# Tuning a nanobody against a Methylocystis peptidase M15C domain

The target is a peptidase M15C domain-containing protein from Methylocystis, and the sequence used here may be just one domain of it. The binding site consists mostly of loops, with a few strand and helix residues.

Target sequence: MQWPNEHKAGELIAFYGDPVLHSSINPKWEHDNIVDLNPPYAMRYSWGPPVTRLRFHRKCRDAFGEALLVIKKLYGTQADIEAHRLHLTGGSLMVRLMRGSNSSWSTHSFGAALDIDPEHNPFRRKWRPGFIPIEAAHAFEACGLVWRGANGDVDPMHFQAVAR

Starting nanobody: QVQLVESGGGLVQAGGSLRLSCAASGSISGILGMGWYRQAPGKERELVAAIELYVDDTYYADSVKGRFTISRDNAKNTVYLQMNSLKPEDTAVYYCAAYDMLRSKLYWGQGTQVTVSS

Modelled complex:
């Protein structure tokens, strides 16, 4: 799958549409483009409530769904998934600026990103043992998603349908 | 640097009602969700109700479904917990919490006591 490149001006908006109206989510864009993903195993927000649905752009929702199915197959049981904290999410769709930018919208704004277990995969840290299992991160990559902990990158919680 | 201020707790007779409020201030642009937790003496803190602010999805613990309602105002900086048909087992300190997705951090209020007498 060829995802838009986040470093090439306008590619995200050309591919996903413009999610922003007056610094918040654009209601027409949301209606036309955002779809639900029902997780294939029980997931929970890292702050407590169970996940009933995750929201993604229609163009990438299935890639995230496939990645979570691969994780389910890889770990086998809900207990084993939870032992690795792969059931915890920091969220998916949110219109916000990219961390450290005052002008670029986060890939979460396009419904094109998912955070896994933020507490144990902190921003501005390189991946190391004890963070997300490397084979789980590779499951997302095998489904065509970009892991922001790969190759020494410093957002190991973050998976996106946006090319670097 | 999210501050949460709870109000509305107190003493009430069984069967009565209370409305808790939680106002969020500070750097709140990244808040994905807010909720109410409670902790009774000798028990672990438990999630009672939550609202995901982006899509208004709500969650309720089984023990409070049908009796408690979480809501928010138009400014989206304040959440409420309407507690109806209160029971003595609802007695606890109620804590507001807010999850900041930008900072990957859960912020807590000071807590407000709810006491339901029989």
């Amino acid at each position: 799958m060829q995802w838009p490149n986040e470093h090439k001006a306008g590619e995200l908006i050309a591919f996903y549409g413009d999610p922003v109206l007056h610094s918040s989510i654009n209601p027409k864009w949301e209606h036309d483009n955002i779809v639900d993903l029902n997780p294939p195993y029980a997931m929970r927000y890292s702050w407590g409530p169970p996940v009933t649905r995750l929201r993604f752009h229609r163009k990438c929702r299935d890639a995230f769904g496939e990645a979570l199915l691969v994780i389910k197959k890889l770990y086998g049981t809900q207990a084993d998934i939870e032992a690795h904290r792969l059931h915890l999410t920091g969220g998916s769709l949110m219109v916000r600026l990219m961390r450290g930018s005052n002008s670029s919208w986060s890939t979460h704004s396009f419904g094109a990103a998912l955070d896994i277990d933020p507490e144990h995969n902190p921003f501005r840290r390189k991946w190391r043992p004890g963070f997300i299992p490397i084979e789980a991160a590779h499951a997302f990559e095998a489904c065509g998603l970009v892991w922001r902990g790969a190759n020494g990158d410093v957002d190991p919680m973050h998976f996106q349908a946006v090319a670097r | 640097q999210v501050q949460l201020v709870e109000s509305g707790g107190g003493l009430v007779q069984a069967g009565g009602s209370l409305r808790l409020s939680c106002a969020a201030s500070g750097s709140i642009s990244g808040i994905l969700g807010m909720g109410w937790y409670r902790q009774a003496p000798g028990k672990e803190r438990e999630l009672v109700a939550a609202i995901e602010l982006y899509v208004d999805d709500t969650y309720y613990a089984d023990s409070v479904k049908g009796r408690f309602t979480i809501s928010r105002d138009n400014a989206k900086n304040t959440v409420y917990l309407q507690m109806n048909s209160l029971k003595p087992e609802d007695t606890a300190v109620y804590y507001c919490a807010a999850y900041d997705m930008l900072r990957s951090k859960l912020y807590w209020g000071q807590g407000t006591q709810v006491t339901v007498s029989s």

Numbering is sequential along each chain and follows no antibody scheme. All structures and outcomes here are computed, and none has been checked by experiment. Each candidate is built on and compared with the template, meaning the best design so far. Mutations always refer to the binder.

## CDR1 and CDR3 around target G90 and R96

L32N scores above the starting design. The CDR1 leucine lies against target Y45, whereas asparagine hydrogen-bonds to the backbone of target G90 and rests on M94. Glycine leaves its backbone accessible, so a short amide plausibly suits this spot. The candidate becomes the template.

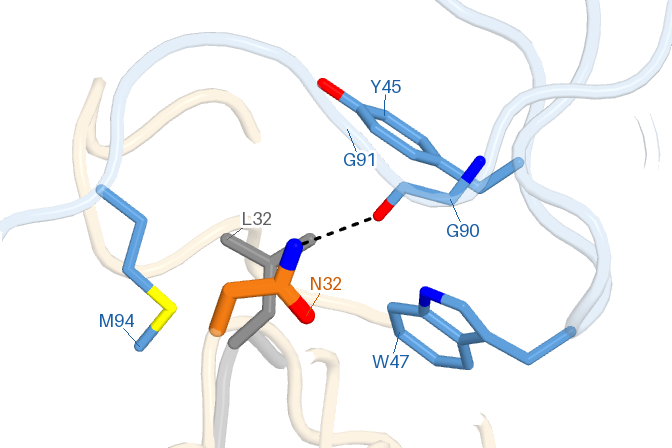
L32N near target Y45, G90 and M94, with the old side chain in gray, the new one in orange and target residues in blue. In every panel, a dashed line is a polar contact in that particular model; the text goes by what most predictions agree on, which may be fewer bonds.

L102Y+L106P, both in CDR3, is predicted to be harmful. Tyrosine extends to target F123 and M157 but lacks the backbone hydrogen bond that L102 makes to target R99. Proline gives up the contact L106 has with target W47. The binder also repositions, and its framework residues Y37 and L47 lose their hold on the target's W47–P49 stretch. Those losses probably outweigh the new contacts, and the template stays.

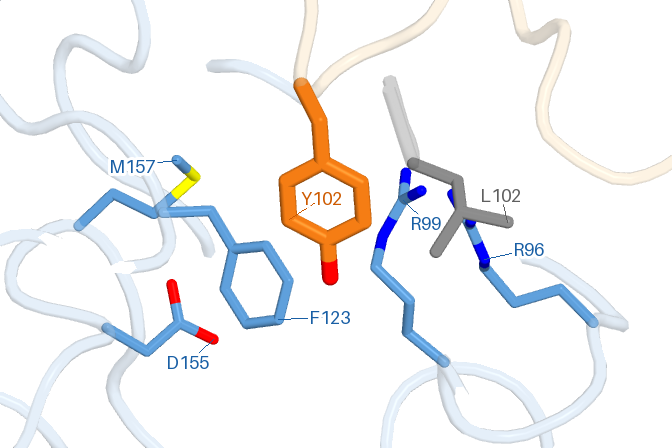
L102Y among target R96, R99, F123 and M157, with the old binder overlaid on the new pose.

M101H+L102A is expected to be a stronger binder than the template. Histidine keeps methionine's contacts with target G90, M94 and H108, loses those with G91 and R99, and adds hydrogen bonds to R96 and D115. Alanine still touches target R96 and preserves the backbone bond to R99. A polar side chain seems a better match for these charged neighbors, though the mutations cannot be credited separately. Both carry forward.

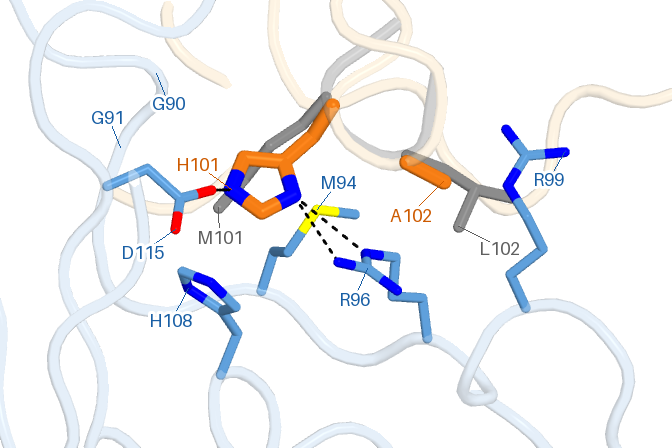
M101H+L102A beside target M94, R96, R99, H108 and D115.

## CDR2 and the CDR3 tip

D57H scores level with the template and is not kept. The CDR2 aspartate has a hydrogen bond to target T52 and a salt bridge to R53, while histidine simply leans on T52. Elsewhere, binder E52 gains a hydrogen bond to target Y45 and a few other contacts lapse. The salt bridge appears dispensable.

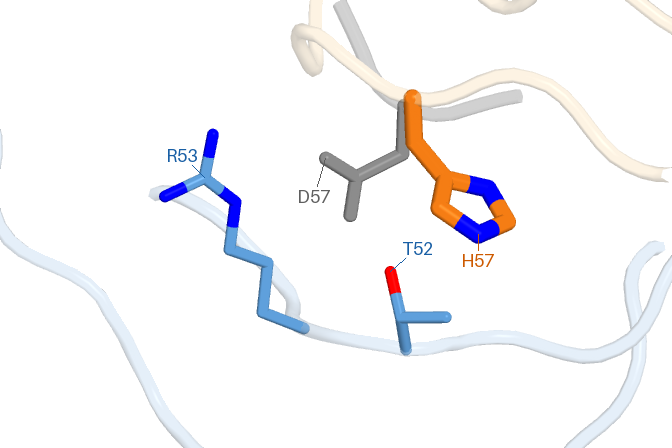
D57H next to target T52 and R53.

A102Y+R103Y is predicted to be harmless but brings no gain, so the template stands. Y102 keeps the backbone bond to target R99 and adds some packing there, while neither residue at 103 engages the target consistently. Position 102 seems to accept small or large side chains. This suggests that tyrosine alone does not explain the L102Y+L106P result, although the template has changed since.

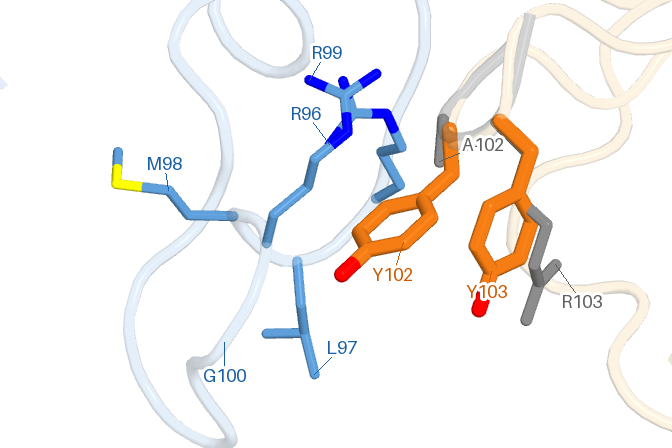
A102Y+R103Y along the target loop from R96 to G100.

Y54R+R103L scores below the template and is dropped. In CDR2, Y54 nestles among target I25, L93, M94 and V95, with hydrogen bonds to target R55 and the V95 backbone. Arginine retains only I25, and L103 merely grazes target R99. Replacing an aromatic ring with a flexible charge on this hydrophobic patch is the likelier cause.

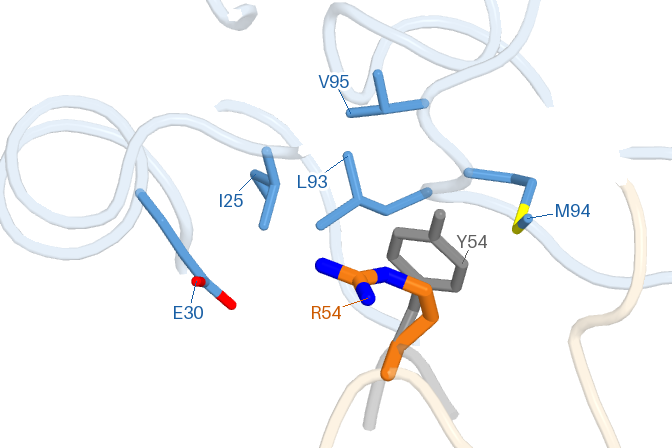
Y54R beside target I25, L93, M94 and V95.

## CDR1, CDR2 and CDR3 between target W47 and D115

S29G+G33D in CDR1 is predicted to be very harmful and is discarded. Position 29 only skims the target before and after. D33 presses against target W47, which the glycine just brushes. The binder settles differently, with N32 losing its bond to target G90 and A50 leaving target W47 and P49. Crowding a charge against tryptophan could explain this, though extra flexibility at 29 may contribute.

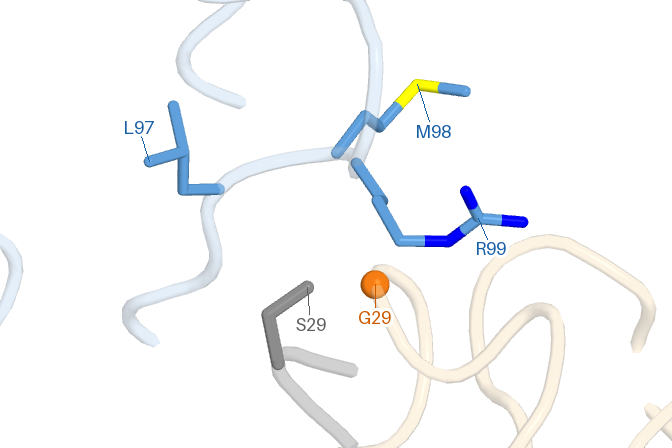
S29G near target L97, M98 and R99.

E52L+H101N scores above the template. In CDR2, leucine covers target Y45 as glutamate does, without putting a charge against the ring. In CDR3, asparagine keeps the hydrogen bonds to target R96 and D115, loses the H108 contact, and adds bonds to the G90 backbone and, through its own backbone, to target R99. Binder Y37 now also lies against target W47, while the D57 salt bridge and the bond from binder Y99 to target S46 disappear. Either mutation could drive the gain, and both enter the template.

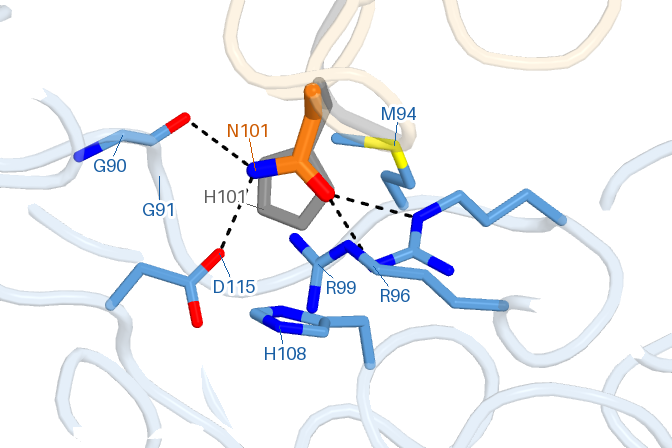
H101N among target G90, M94, R96, R99 and D115.

N32L+N101Q makes no appreciable difference to the prediction and is not adopted. Both positions lose their hydrogen bonds to target G90 but stay on M94. Glutamine still bonds to target R96 and D115 and adds H108, and binder L53 picks up target M94. These gains may offset the losses, so the G90 bonds look replaceable despite the earlier benefit of L32N.

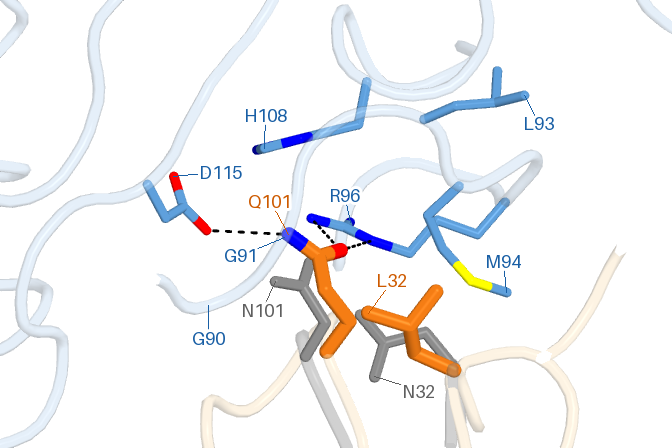
N32L+N101Q around target G90, M94, R96, H108 and D115.

Y99G scores far below the template and is set aside. This CDR3 tyrosine spans target W47 and G90, whereas glycine hardly reaches W47. Binder Y37 and Y54 also lose packing, and N101 loses its backbone bond to target R99. Since this is a single mutation, the cost belongs to position 99. The ring probably fills a central space and steadies the surrounding loops.

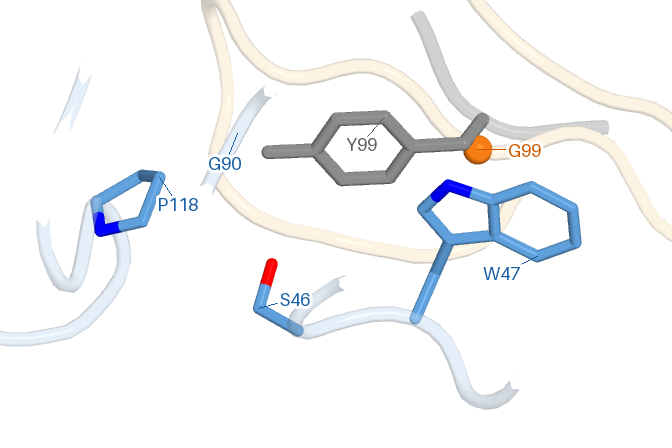
Y99G near target S46, W47, G90 and P118.

## CDR2 along target R53 and V95

D56N is predicted to be neutral, leaving the template as it is. Aspartate and asparagine both make only glancing contact with target R53, so the charge at this edge of CDR2 seems to matter little.

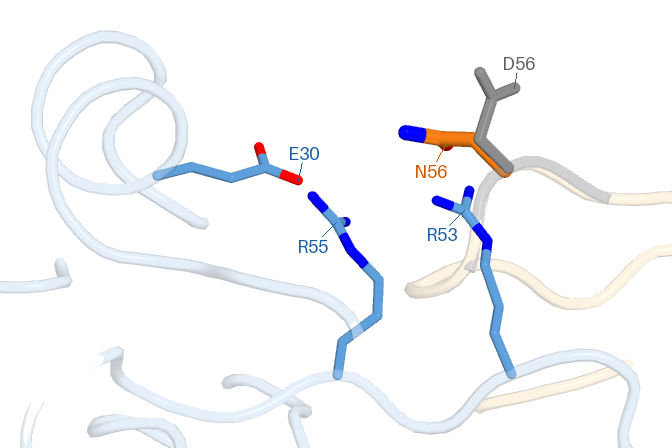
D56N near target E30, R53 and R55.

N32S+Y54P is expected to bind more weakly and is not retained. Serine stays on target M94 but lacks the bond to G90. Proline touches only target I25, forfeiting the tyrosine's hydrogen bonds and its cover of L93–V95. Neighboring binder V55 lets go of target R53, although D57 regains its salt bridge. The resemblance to Y54R points to position 54, but serine may share the cost.

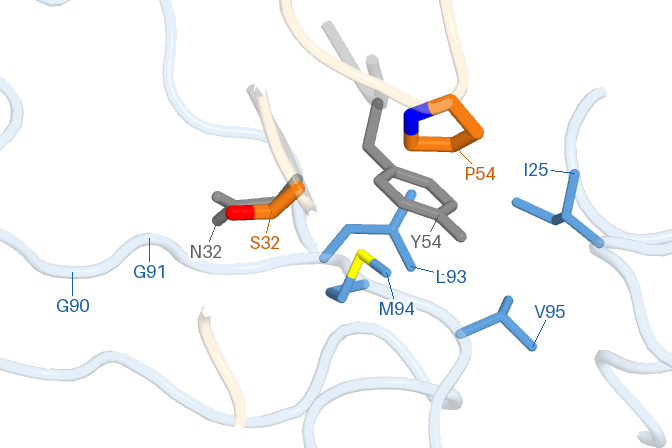
N32S+Y54P beside target I25, G90, L93, M94 and V95.

## Around the target's W47 loop

S104A+L106Y in CDR3 scores far below the template and goes no further. Position 104 is marginal to the interface with either residue. Y106 maintains leucine's contact with target W47 and adds a hydrogen bond to its backbone, yet binder Y37 no longer packs against W47 and Y54 leaves target I25. The larger ring may crowd its neighbors, but the contacts do not explain so large a drop.

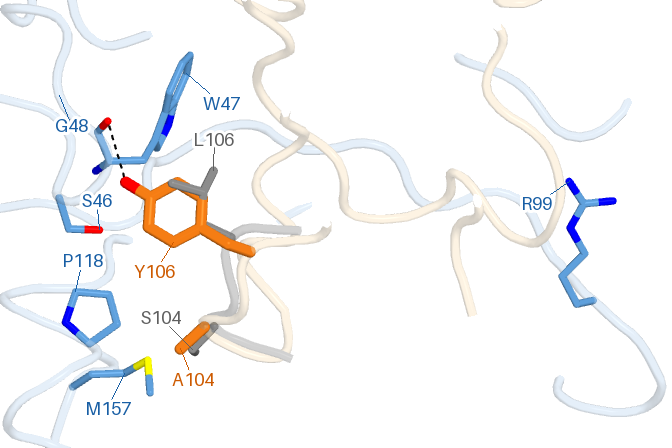
S104A+L106Y with target W47, G48, R99, P118 and M157.

With G33L+Y59V, binding is predicted to be much weaker, and neither mutation is kept. Leucine in CDR1 adds contact with target W47 and P49, while binder A50 loses target W47 and binder L47 loses target G48. Valine in CDR2 still meets target P49 and P50, though it offers the prolines less surface than tyrosine does. As with G33D, a side chain at 33 may displace A50, but neither substitution is tested alone.

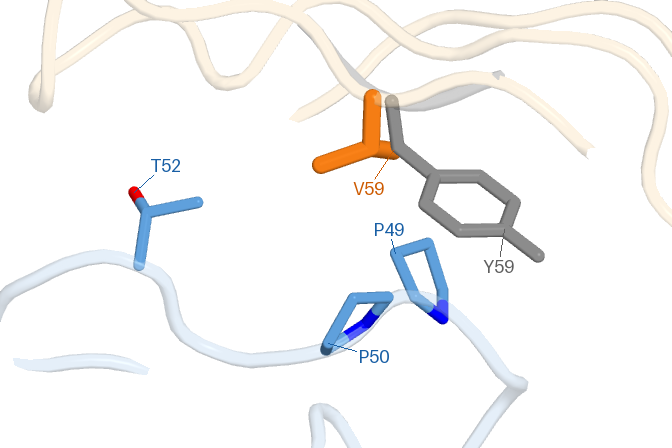
Y59V against target P49 and P50, with T52 nearby.

S29A+Y99V is predicted to be strongly harmful, so the template holds. Position 29 in CDR1 remains peripheral. Valine touches target W47 but falls short of G90, and binder Y37, A50 and Y54 each lose some packing. The pattern echoes Y99G, suggesting that a small hydrophobic residue cannot fill the tyrosine's space.

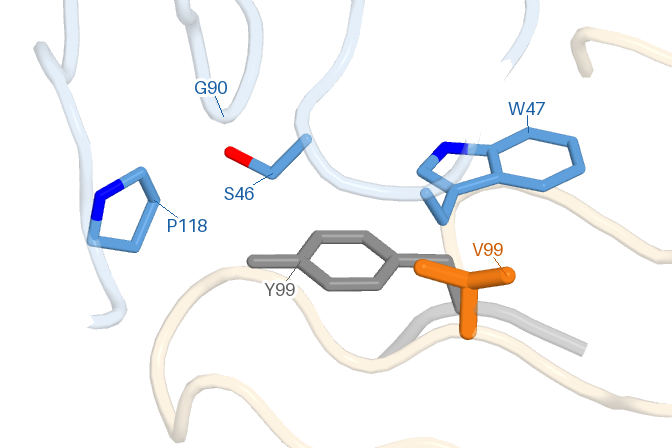
Y99V near target W47, G90 and P118.

Y54Q+Y99L also scores well below the template, by a wide margin, and is dropped. Glutamine abandons the tyrosine's hydrophobic patch and hydrogen bonds for a contact with target G91. Leucine, like valine, reaches target W47 but not G90. Both positions lose an aromatic ring, and their shares of the cost cannot be separated.

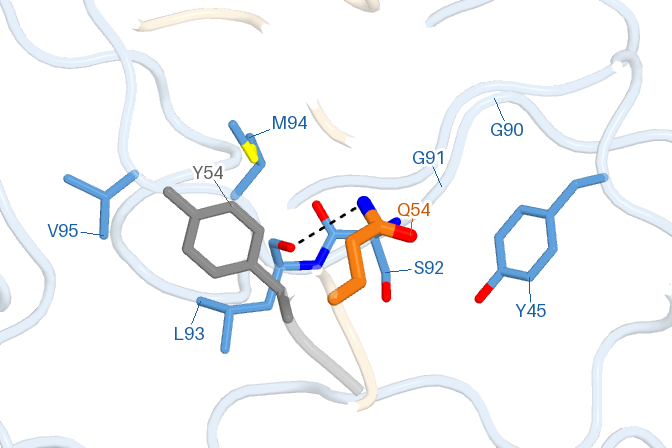
Y54Q near target G91, L93, M94 and V95.

Y99W+L106Q is expected to be a much weaker binder and is not carried forward. Tryptophan keeps target W47, reaches P118 and hydrogen-bonds to the G90 backbone. Glutamine, however, scarcely touches W47, and binder Y37 and Y54 again lose packing. The indole may be too bulky, the loss of leucine may be costly, or both.

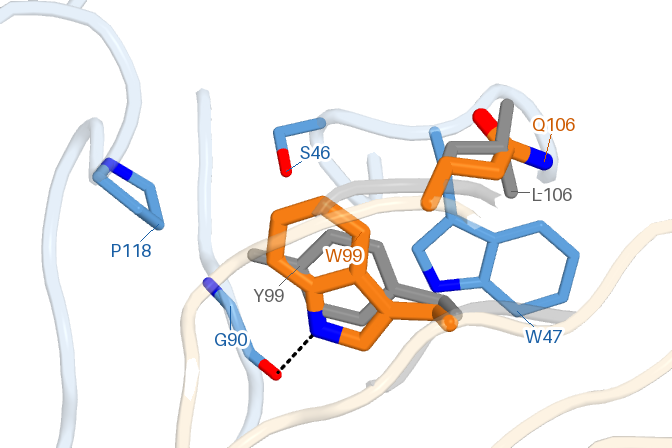
Y99W+L106Q around target S46, W47, G90 and P118.

## What this target wants from a binder

The best design is the template reached with E52L+H101N. Relative to the start, it carries L32N+E52L+M101N+L102A. It scores far above the starting nanobody, and its interface is predicted with confidence.

Final nanobody: QVQLVESGGGLVQAGGSLRLSCAASGSISGINGMGWYRQAPGKERELVAAILLYVDDTYYADSVKGRFTISRDNAKNTVYLQMNSLKPEDTAVYYCAAYDNARSKLYWGQGTQVTVSS

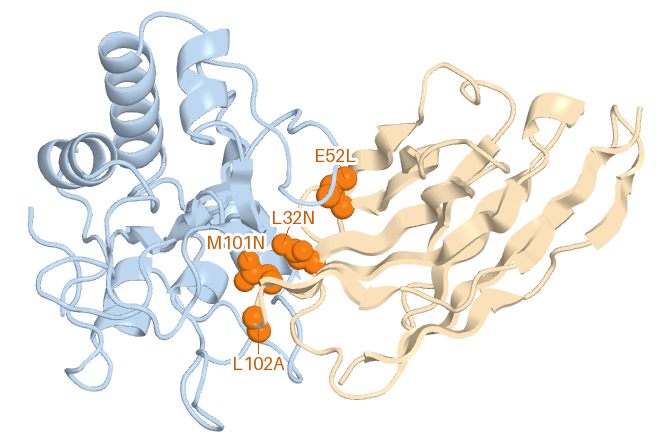
The whole final complex, with the target in pale blue, the binder in pale orange and the side chains that differ from the start as orange spheres.

The predictions favor a close, largely hydrophobic fit around the target's Y45–P50 loop. Binder Y99 has the clearest support, bridging target W47 and G90, with binder Y37, A50 and L106 also surrounding W47. Binder L52 covers target Y45, and binder L47 and Y59 lie along the rest of the loop. On the patch formed by target I25 and L93–V95, the preferred residue is tyrosine at binder position 54, which supplies both a ring and a hydroxyl.

Near target R96 and D115, the models favor a hydrogen-bonding side chain at binder position 101, with asparagine or glutamine in the best-scoring combinations. Asparagine at 32 suits the target G90 backbone. Alanine is enough at 102, where the backbone supplies the bond to target R99. Positions 56, 57 and 103 appear tolerant of the changes tried.

The predictions argue against replacing Y99 or Y54, adding a side chain at G33, or changing L106, although only Y99G is tested in isolation. Extra contacts near target W47 repeatedly coincide with lost packing elsewhere, so preserving the existing fit there looks more promising than adding bulk.